# An antibody Fv against a Coprococcus HPr family protein

The target is an HPr family phosphocarrier protein from Coprococcus, or possibly one domain of it.

Target sequence: MVERKVKVAIPCGIHIRPAGIISHTANGFKADSRIIFGYHVINTASILNLVASGIHCGDIVSVECEGPDEQAALDGITSVLEDSTIQQ

Starting Fv: VH: QVQLVQSGAEVKKPGSSVKVSCKASGGTFDYWFINWVRQAPGQGLEYLGYIYAQDGSARYNQKFKGRVTITADKSTSTAYMELSSLRSEDTAVYYCARGPIWERNDNDEAYWGQGTMVTVSS VL: DVVMTQSPLSLPVTLGQPASISCRSSQSLYFGDVNDWLYWFQQRPGQSPRRLIYSTSNRDSGVPDRFSGSGSGTDFTLKISRVEAEDVGVYYCMQSLKKPLTFGQGTKLEIK

Structure prediction before any mutation:
């Protein structure tokens, strides 16, 4: 299992388009991944969970990945969350 | 009121295992993080890991790789920590604690169990 | 692992006088433009630990205002403006930036 804190840079927060990108990225890996935000555990493979998360630009979250490709999954999901060019 | 009640003290031989229970009351167990922390006699605190009760997912301090197992039973609102291949260095008081004790706000008070003394001696 | 180092390890204080406890981390705890990843716990004699300060400087509910926390980077401080008899115990810092969570060795506060 690997874990990293991430400051979310997506300007609109996690609306439906960013949620789709995150979910697609997560589904490209064998590792299980999730986002921890306060008391909430968010399934990165679920667009509905991501949109409902309440995560905004500037929020700090933890990303956890566990599996054979866990580091690659962590890097991929982190890269999306830190991408300030993603538009709604 | 939230309470965490742990199982009683245990005396174990080296090479055996121990399973400590932590029963929760006064809240919705399914949404809890349950942490495990230990304190050797006269020493400081050491983090073992946590479980998220809703999905049963556990995360461990890598120092204890392969020796610690944390589980939860939602039907009894009870978390468990099992430590195997016991050594004398594992003699400690073991605590469970509710909540993400790393949380950046005062949304929920961290509640601690009373502690369970585990003594490992030959 | 991030190593947390406290000083002093033993702190005898006269009632009503101030007390100060230092905590230093082996890695900077500055992340996300904040120094929020440092916590203080109090363990009174014979009791379980309790969280005293979260995110470097914020008192938990029910913590007297004589307790204050501060710091940045690798250097953090817990202060008690006027020590009272109920303040006897061991104080631990903890970092939450990197897993595993790690605690300082503890500072035993006593009334002399």
């Amino acid at each position: 299992m690997v874990e990293r804190k991430v400051k979310v840079a997506i300007p609109c927060g996690i609306h439906i388009r960013p949620a789709g990108i995150i979910s697609h990225t997560a589904n490209g890996f064998k590792a299980d991944s999730r986002i921890i935000f306060g008391y909430h555990v968010i399934n990165t493979a679920s667009i509905l969970n991501l949109v409902a998360s309440g995560i905004h630009c500037g929020d700090i979250v933890s990303v956890e990945c566990e599996g054979p490709d866990e580091q690659a999954a962590l890097d991929g999901i982190t890269s999306v969350l830190e991408d300030s060019t993603i538009q709604q | 009121q939230v309470q965490l009640v742990q199982s009683g003290a245990e005396v174990k031989k080296p090479g055996s295992s121990v399973k400590v229970s932590c029963k929760a009351s006064g809240g919705t167990f399914d949404y809890w993080f349950i942490n495990w922390v230990r304190q050797a006699p006269g020493q400081g605190l050491e983090y073992l890991g946590y479980i998220y009760a809703q999905d049963g997912s556990a995360r461990y301090n890598q120092k204890f790789k392969g020796r610690v197992t944390i589980t939860a039973d939602k039907s009894t609102s009870t978390a468990y920590m099992e430590l195997s291949s016991l050594r004398s260095e594992d003699t400690a008081v073991y605590y469970c604690a509710r909540g993400p004790i790393w949380e950046r706000n005062d949304n929920d008070e961290a509640y601690w169990g009373q502690g369970t003394m585990v003594t490992v001696s030959s | 692992d991030v190593v947390m180092t406290q000083s002093p390890l033993s702190l005898p204080v006269t009632l009503g006088q101030p007390a100060s406890i230092s905590c230093r981390s082996s890695q900077s705890l500055y992340f996300g433009d904040v120094n929020d990843w440092l916590y203080w716990f109090q363990q009174r004699p014979g009791q379980s630990p309790r969280r005293l300060i979260y995110s470097t400087s914020n008192r938990d509910s029910g913590v007297p205002d004589r307790f204050s926390g501060s710091g940045s980077g690798t250097d953090f401080t817990l202060k008690i403006s006027r020590v009272e008899a109920e303040d006897v115990g061991v104080y631990y810092c903890m970092q939450s930036l990197k897993k595993p969570l790690t605690f300082g060795q503890g500072t035993k506060l006593e009334i002399k």

The starting Fv binds a surface of strands and an adjoining loop. Its light chain (LC) covers target K5, V6, K7 and I60, while its heavy chain (HC) meets target Y39, V41 and a charged patch around R34 and E64. Numbering is sequential along each chain, and binder residues carry an HC or LC prefix.

Every structure and outcome here is a computed prediction, not a laboratory measurement. Each step edits the current lead, the best design so far, and is judged against it.

## The light chain over target K5 and I60

Step 1 makes LC F31->N and LC W37->D. Both original rings rest on target K5 and I60, and LC F31 also reaches target V6. The predicted effect is strongly negative, and the start remains the current lead. No reliable pose emerges, plausibly because small polar groups cannot cover this hydrocarbon surface.

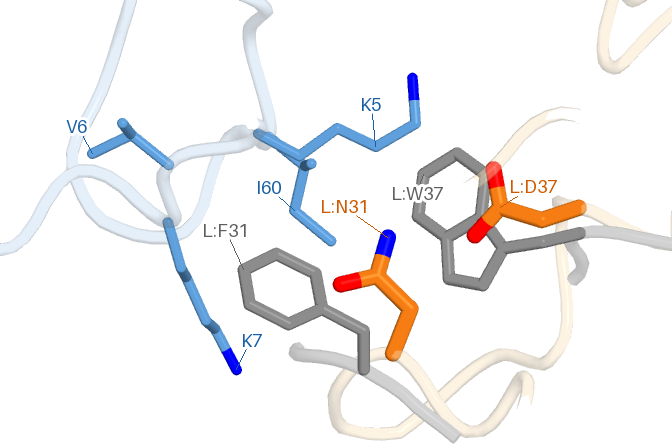
LC F31->N and LC W37->D are overlaid on the earlier pose by target K5, V6, K7 and I60, with old side chains gray, new ones orange and target residues blue. Here and below, any dashes link polar atoms that lie close in one sampled model; the text counts only contacts that most of the models share.

Step 2 combines HC S57->Q, LC L97->F and LC K98->L. The serine hydrogen-bonds to target R34, the leucine lies against target K5, and the lysine has no steady partner. Computed binding goes up, and all three edits carry forward.

LC F97 stays on target K5, LC L98 meets target E3, and HC Q57 only grazes target R34. LC K99 gains a salt bridge and backbone hydrogen bond to target E3, and HC R59 pairs with target D32, although LC G32 loses its backbone bond to target K7. Fuller light-chain packing may explain the gain, but no edit is isolated.

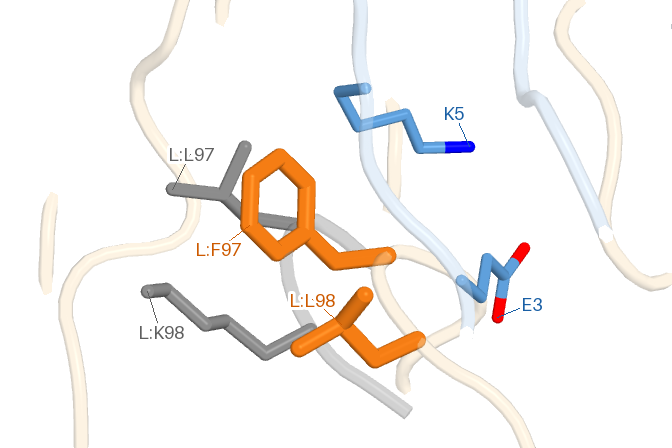
LC L97->F and LC K98->L appear beside target E3 and K5.

Step 3 tries HC D55->L, LC F31->K and LC W37->Y. The aspartate forms a salt bridge with target R34, and the rings cover target K5 and I60, with LC F31 also on target V6 and K7. Computed binding goes down sharply, leaving no dependable pose. Removing a charge pair and placing lysine beside two target lysines could both contribute.

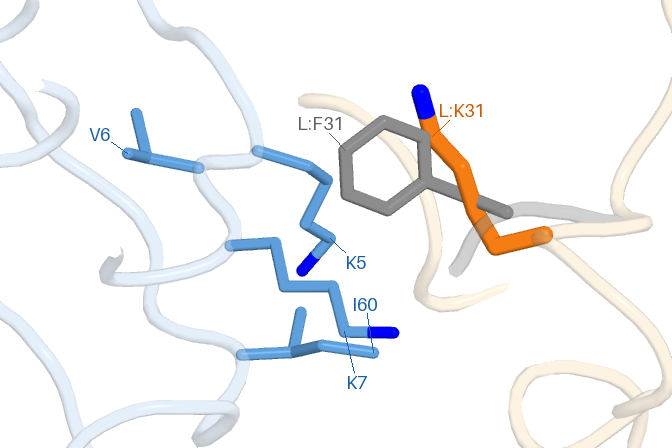
LC F31->K is laid onto the earlier pose near target K5, V6, K7 and I60.

Step 4 makes HC Y50->L, LC F31->W and LC L98->V. These replace a hydrogen bond partner of target E64, the ring on the target K5 patch, and the leucine against target E3. The predicted effect is negative and large, and the Fv cannot be placed with confidence. Tryptophan may be too bulky here, but either companion edit could be responsible.

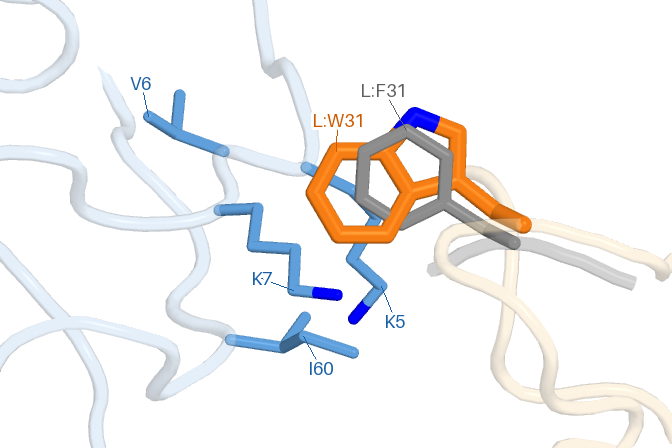
LC F31->W is superimposed on the earlier pose with target K5, V6, K7 and I60.

Step 5 brings HC Q57->E, LC F31->L and LC W37->E, changing the glutamine that brushes target R34 and both rings over target K5 and I60. Computed binding drops steeply, with no trustworthy pose. The nearby basic residues do not rescue these glutamates, perhaps because lost ring packing outweighs any charge attraction.

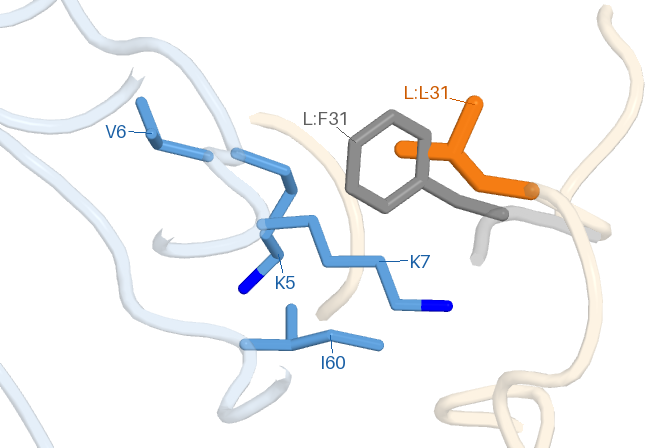
LC F31->L is overlaid on the earlier pose beside target K5, V6, K7 and I60.

Step 6 joins LC F31->L with HC D108->R and LC L98->M. The phenylalanine spans target K5, V6, K7 and I60, the aspartate has packing and a backbone hydrogen bond with target Y39, and the leucine touches target E3. The predicted effect is negative, though a pose survives.

LC L31 keeps only target K5 and I60, and LC V34 gains contact with the latter. HC R108 retains the packing without the hydrogen bond, while LC M98 scarcely reaches target E3. Leucine seems only a partial substitute for the ring.

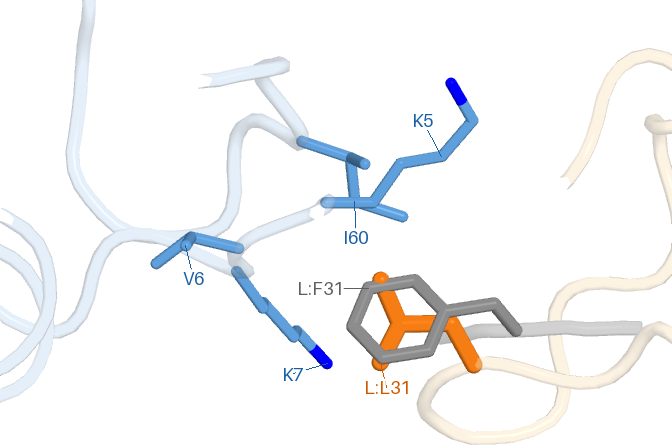
LC F31->L is shown with target K5, V6, K7 and I60.

Step 7 makes one edit, LC W37->N, replacing the indole on target K5 and I60. Computed binding goes far down, and the pose becomes uncertain. This edit is enough by itself, which suggests that the broad ring anchors the Fv against the isoleucine and the lysine's hydrocarbon stem.

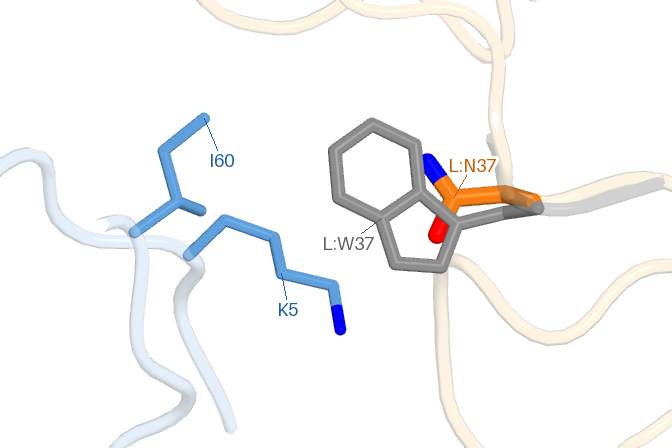
LC W37->N is laid onto the earlier pose next to target K5 and I60.

## Both chains across target K5, R34 and Y39

Step 8 combines HC F33->W, LC W37->M and LC F97->E. HC F33 sits on target Y39 and V41, both light-chain rings contact target K5, and LC W37 also covers target I60. The predicted effect is strongly negative, with no convincing pose. Losing two light-chain rings could suffice, so the heavy-chain tryptophan cannot be judged.

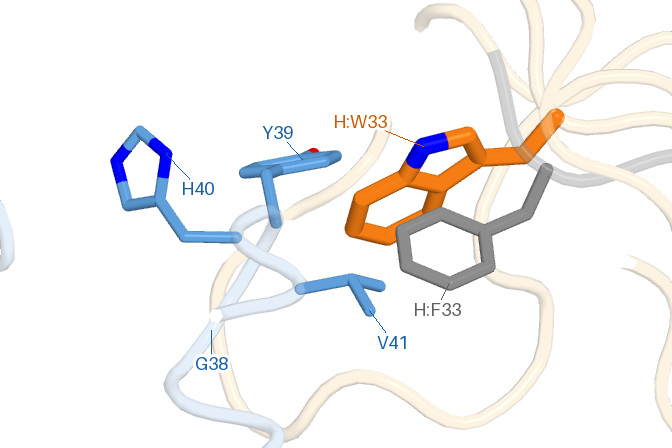
HC F33->W is overlaid on the earlier pose among target G38, Y39, H40 and V41.

Step 9 makes HC R59->A, LC V34->I and LC S96->R. The arginine bridges to target D32 and E64 while pressing against the like-charged target R34. The valine and serine just reach target I60 and K5, respectively. Computed binding falls a long way, and no pose is reliable. Lost salt bridges and a new positive charge near target K5 are both plausible causes.

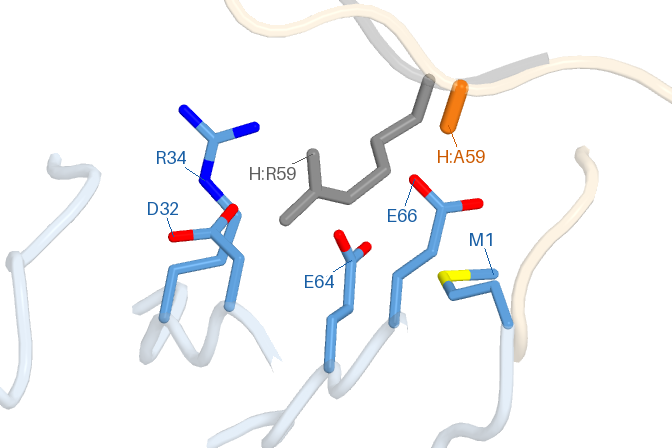
HC R59->A is superimposed on the earlier pose with target M1, D32, R34, E64 and E66.

Step 10 tries HC F33->V, HC D108->W and LC W37->N. Both heavy-chain residues contact target Y39, HC F33 also meets target V41, and the tryptophan covers target K5 and I60. A large negative predicted effect follows, with the pose unresolved. The light-chain edit does this alone in step 7, so little can be inferred about the others.

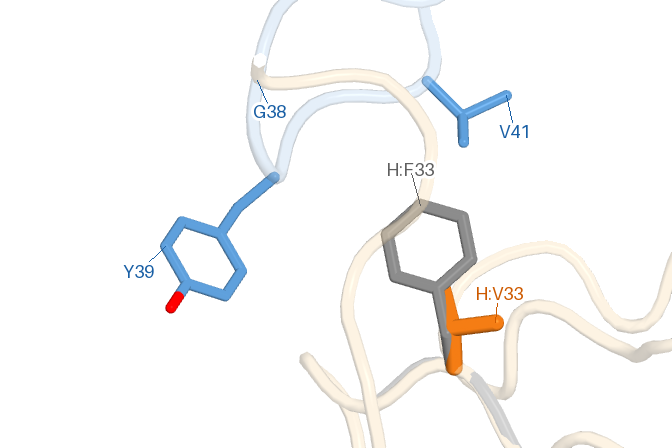
HC F33->V is laid onto the earlier pose by target G38, Y39 and V41.

## The heavy chain between the charged patch and target Y39

Step 11 applies HC R59->Y and HC N105->M to the current lead, still the step 2 design. The arginine lies among target D32, R34 and E64, and the asparagine rests on target Y39. The predicted effect is positive, and both edits are kept.

HC Y59 touches target M1, and HC M105 stays on target Y39. HC Y52 gains packing and a hydrogen bond with target H40, and HC Q57 settles against target V41. Salt bridges from HC D55 to target R34 and LC D33 to target K7 disappear, so the new packing may outweigh those charge pairs.

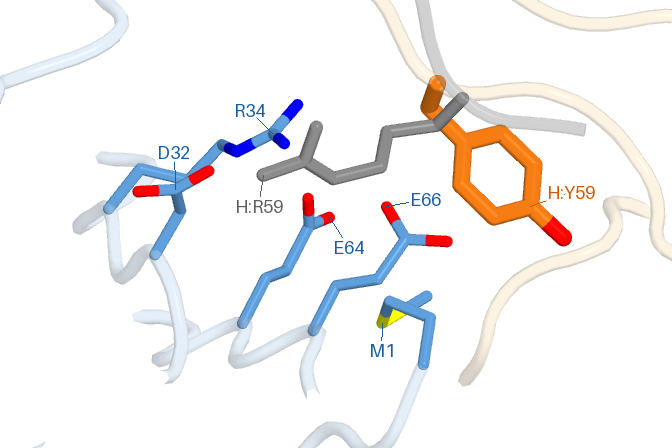
HC R59->Y appears with target M1, D32, R34, E64 and E66.

Step 12 makes HC Q57->S and HC P100->I, at residues resting on target V41 and Y39, respectively. Computed binding goes down. The serine only skims target R34 and V41, and the isoleucine hardly meets target Y39. HC E103 picks up target Y39, but HC Y52 leaves target H40 and LC K99 stops packing against target E64. A looser fit is the likely cost.

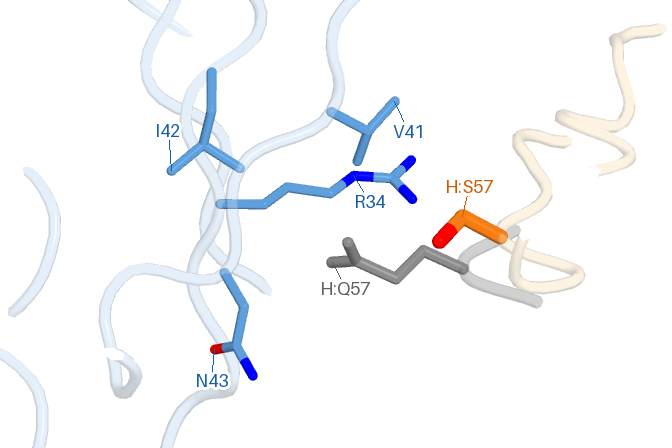
HC Q57->S is shown near target R34, V41, I42 and N43.

Step 13 pairs HC Y59->R with LC L101->W. The tyrosine contacts target M1, while the leucine has no steady partner. The predicted effect is strongly negative.

HC R59 bridges to target D32, E64 and E66, close to target R34, which again pairs with HC D55. However, the step 11 contacts with target H40 and V41 vanish, and LC W101 finds no lasting contact. In this pose, salt bridges apparently do not offset the lost packing or added bulk.

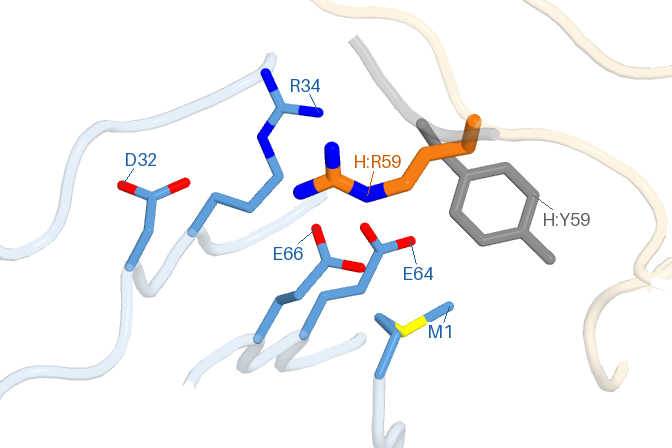
HC Y59->R is drawn among target M1, D32, R34, E64 and E66.

Step 14 makes HC Y59->R, HC P100->I and LC L101->W together. The tyrosine touches target M1, the proline touches target Y39, and the leucine lacks a steady contact. Computed binding goes up, and this becomes the current lead.

The pose shifts. Target Y39 now has a backbone hydrogen bond with HC I100, packing from LC W101, and hydrogen bonds with HC N35 and HC Y50. HC R59 lies on target V41 and pairs with target E64. In exchange, HC F33 leaves target V41, and HC Y50 releases target R34 and E64.

Only HC P100->I separates this variant from step 13, so it makes the difference in this setting, despite belonging to a losing pair in step 12. Replacing proline frees the backbone and supplies an amide hydrogen, which may permit a pose where the tryptophan is useful.

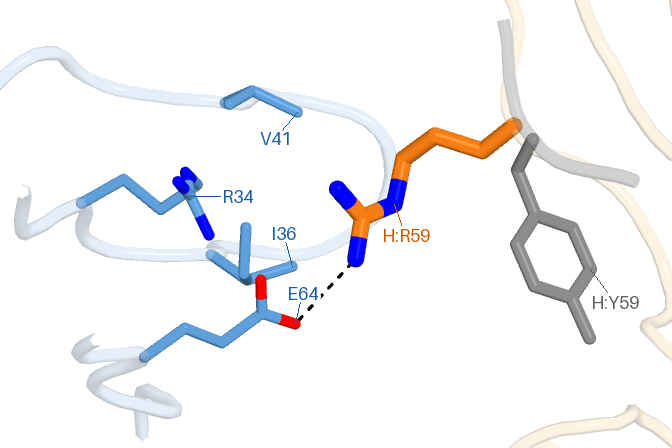
HC Y59->R is shown by target R34, I36, V41 and E64, with the old binder laid onto the new pose.

## CDR-H3 and the first loop of each chain

Step 15 makes HC M105->N alone, at a residue now without steady target contact. The predicted effect is positive, and the edit carries forward. The asparagine has no steady contact either, and LC K99 loses its salt bridge to target E64. The contacts do not explain this gain.

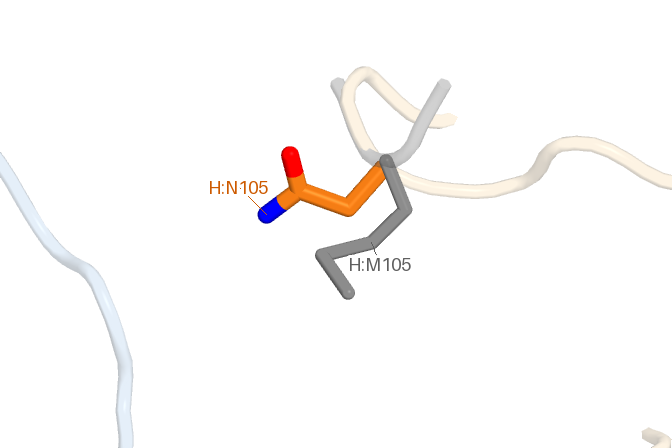
HC M105->N is shown with no target residue near enough to draw.

Step 16 combines HC F33->V and LC G32->R. The ring rests on target Y39 and H40, and the glycine has a backbone hydrogen bond with target K7. Computed binding goes down sharply. HC V33 keeps only target Y39, while LC R32 retains the bond and adds packing on target K7. Reduced coverage of target H40 or arginine beside lysine could be the cause.

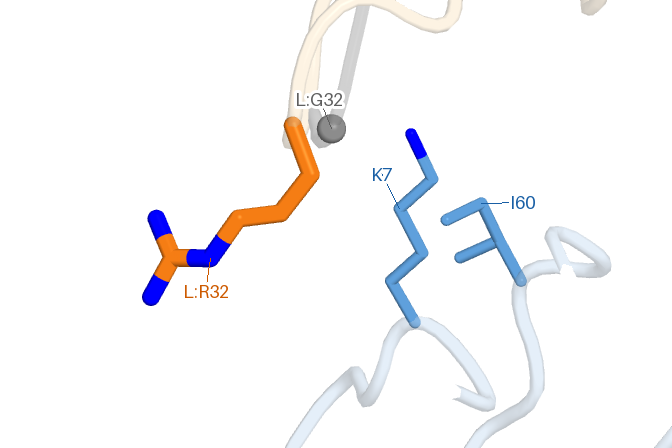
LC G32->R appears beside target K7 and I60.

## The whole interface

The step 15 design is the best overall, with a confidently modelled interface and computed binding far above the start. Its net edits are HC S57->Q, HC P100->I, LC L97->F, LC K98->L and LC L101->W.

Final Fv: VH: QVQLVQSGAEVKKPGSSVKVSCKASGGTFDYWFINWVRQAPGQGLEYLGYIYAQDGQARYNQKFKGRVTITADKSTSTAYMELSSLRSEDTAVYYCARGIIWERNDNDEAYWGQGTMVTVSS VL: DVVMTQSPLSLPVTLGQPASISCRSSQSLYFGDVNDWLYWFQQRPGQSPRRLIYSTSNRDSGVPDRFSGSGSGTDFTLKISRVEAEDVGVYYCMQSFLKPWTFGQGTKLEIK

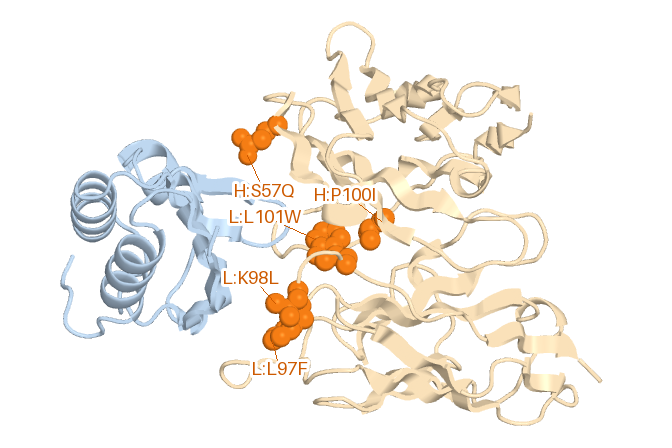
The final complex shows the target in pale blue and the binder in pale orange, with side chains that differ from the start as orange spheres.

The predictions favor aromatic cover over target K5, V6 and I60, supplied by LC F31, LC W37 and LC F97. The evidence is clearest for LC W37, the only one edited alone. Nearby, LC V34 adds nonpolar contact and LC G32 offers its backbone to target K7.

They also favor enclosing target Y39, with rings at HC F33, HC Y50 and LC W101, a polar partner at HC N35, and backbone bonds from HC I100 and HC I101. HC R59, HC I100 and LC W101 are best treated as a set. Around this core, HC Q57 lies on target V41, HC E103 hydrogen-bonds to target H40, and HC R59 and HC R104 pair with target E64 and D59, respectively.

The predictions argue against a small polar residue at LC 37 and, in the final pose, methionine at HC 105. Combined edits also caution against shrinking LC F31 or HC F33, adding positive charge beside target K5 and K7, and trading close packing for more salt bridges.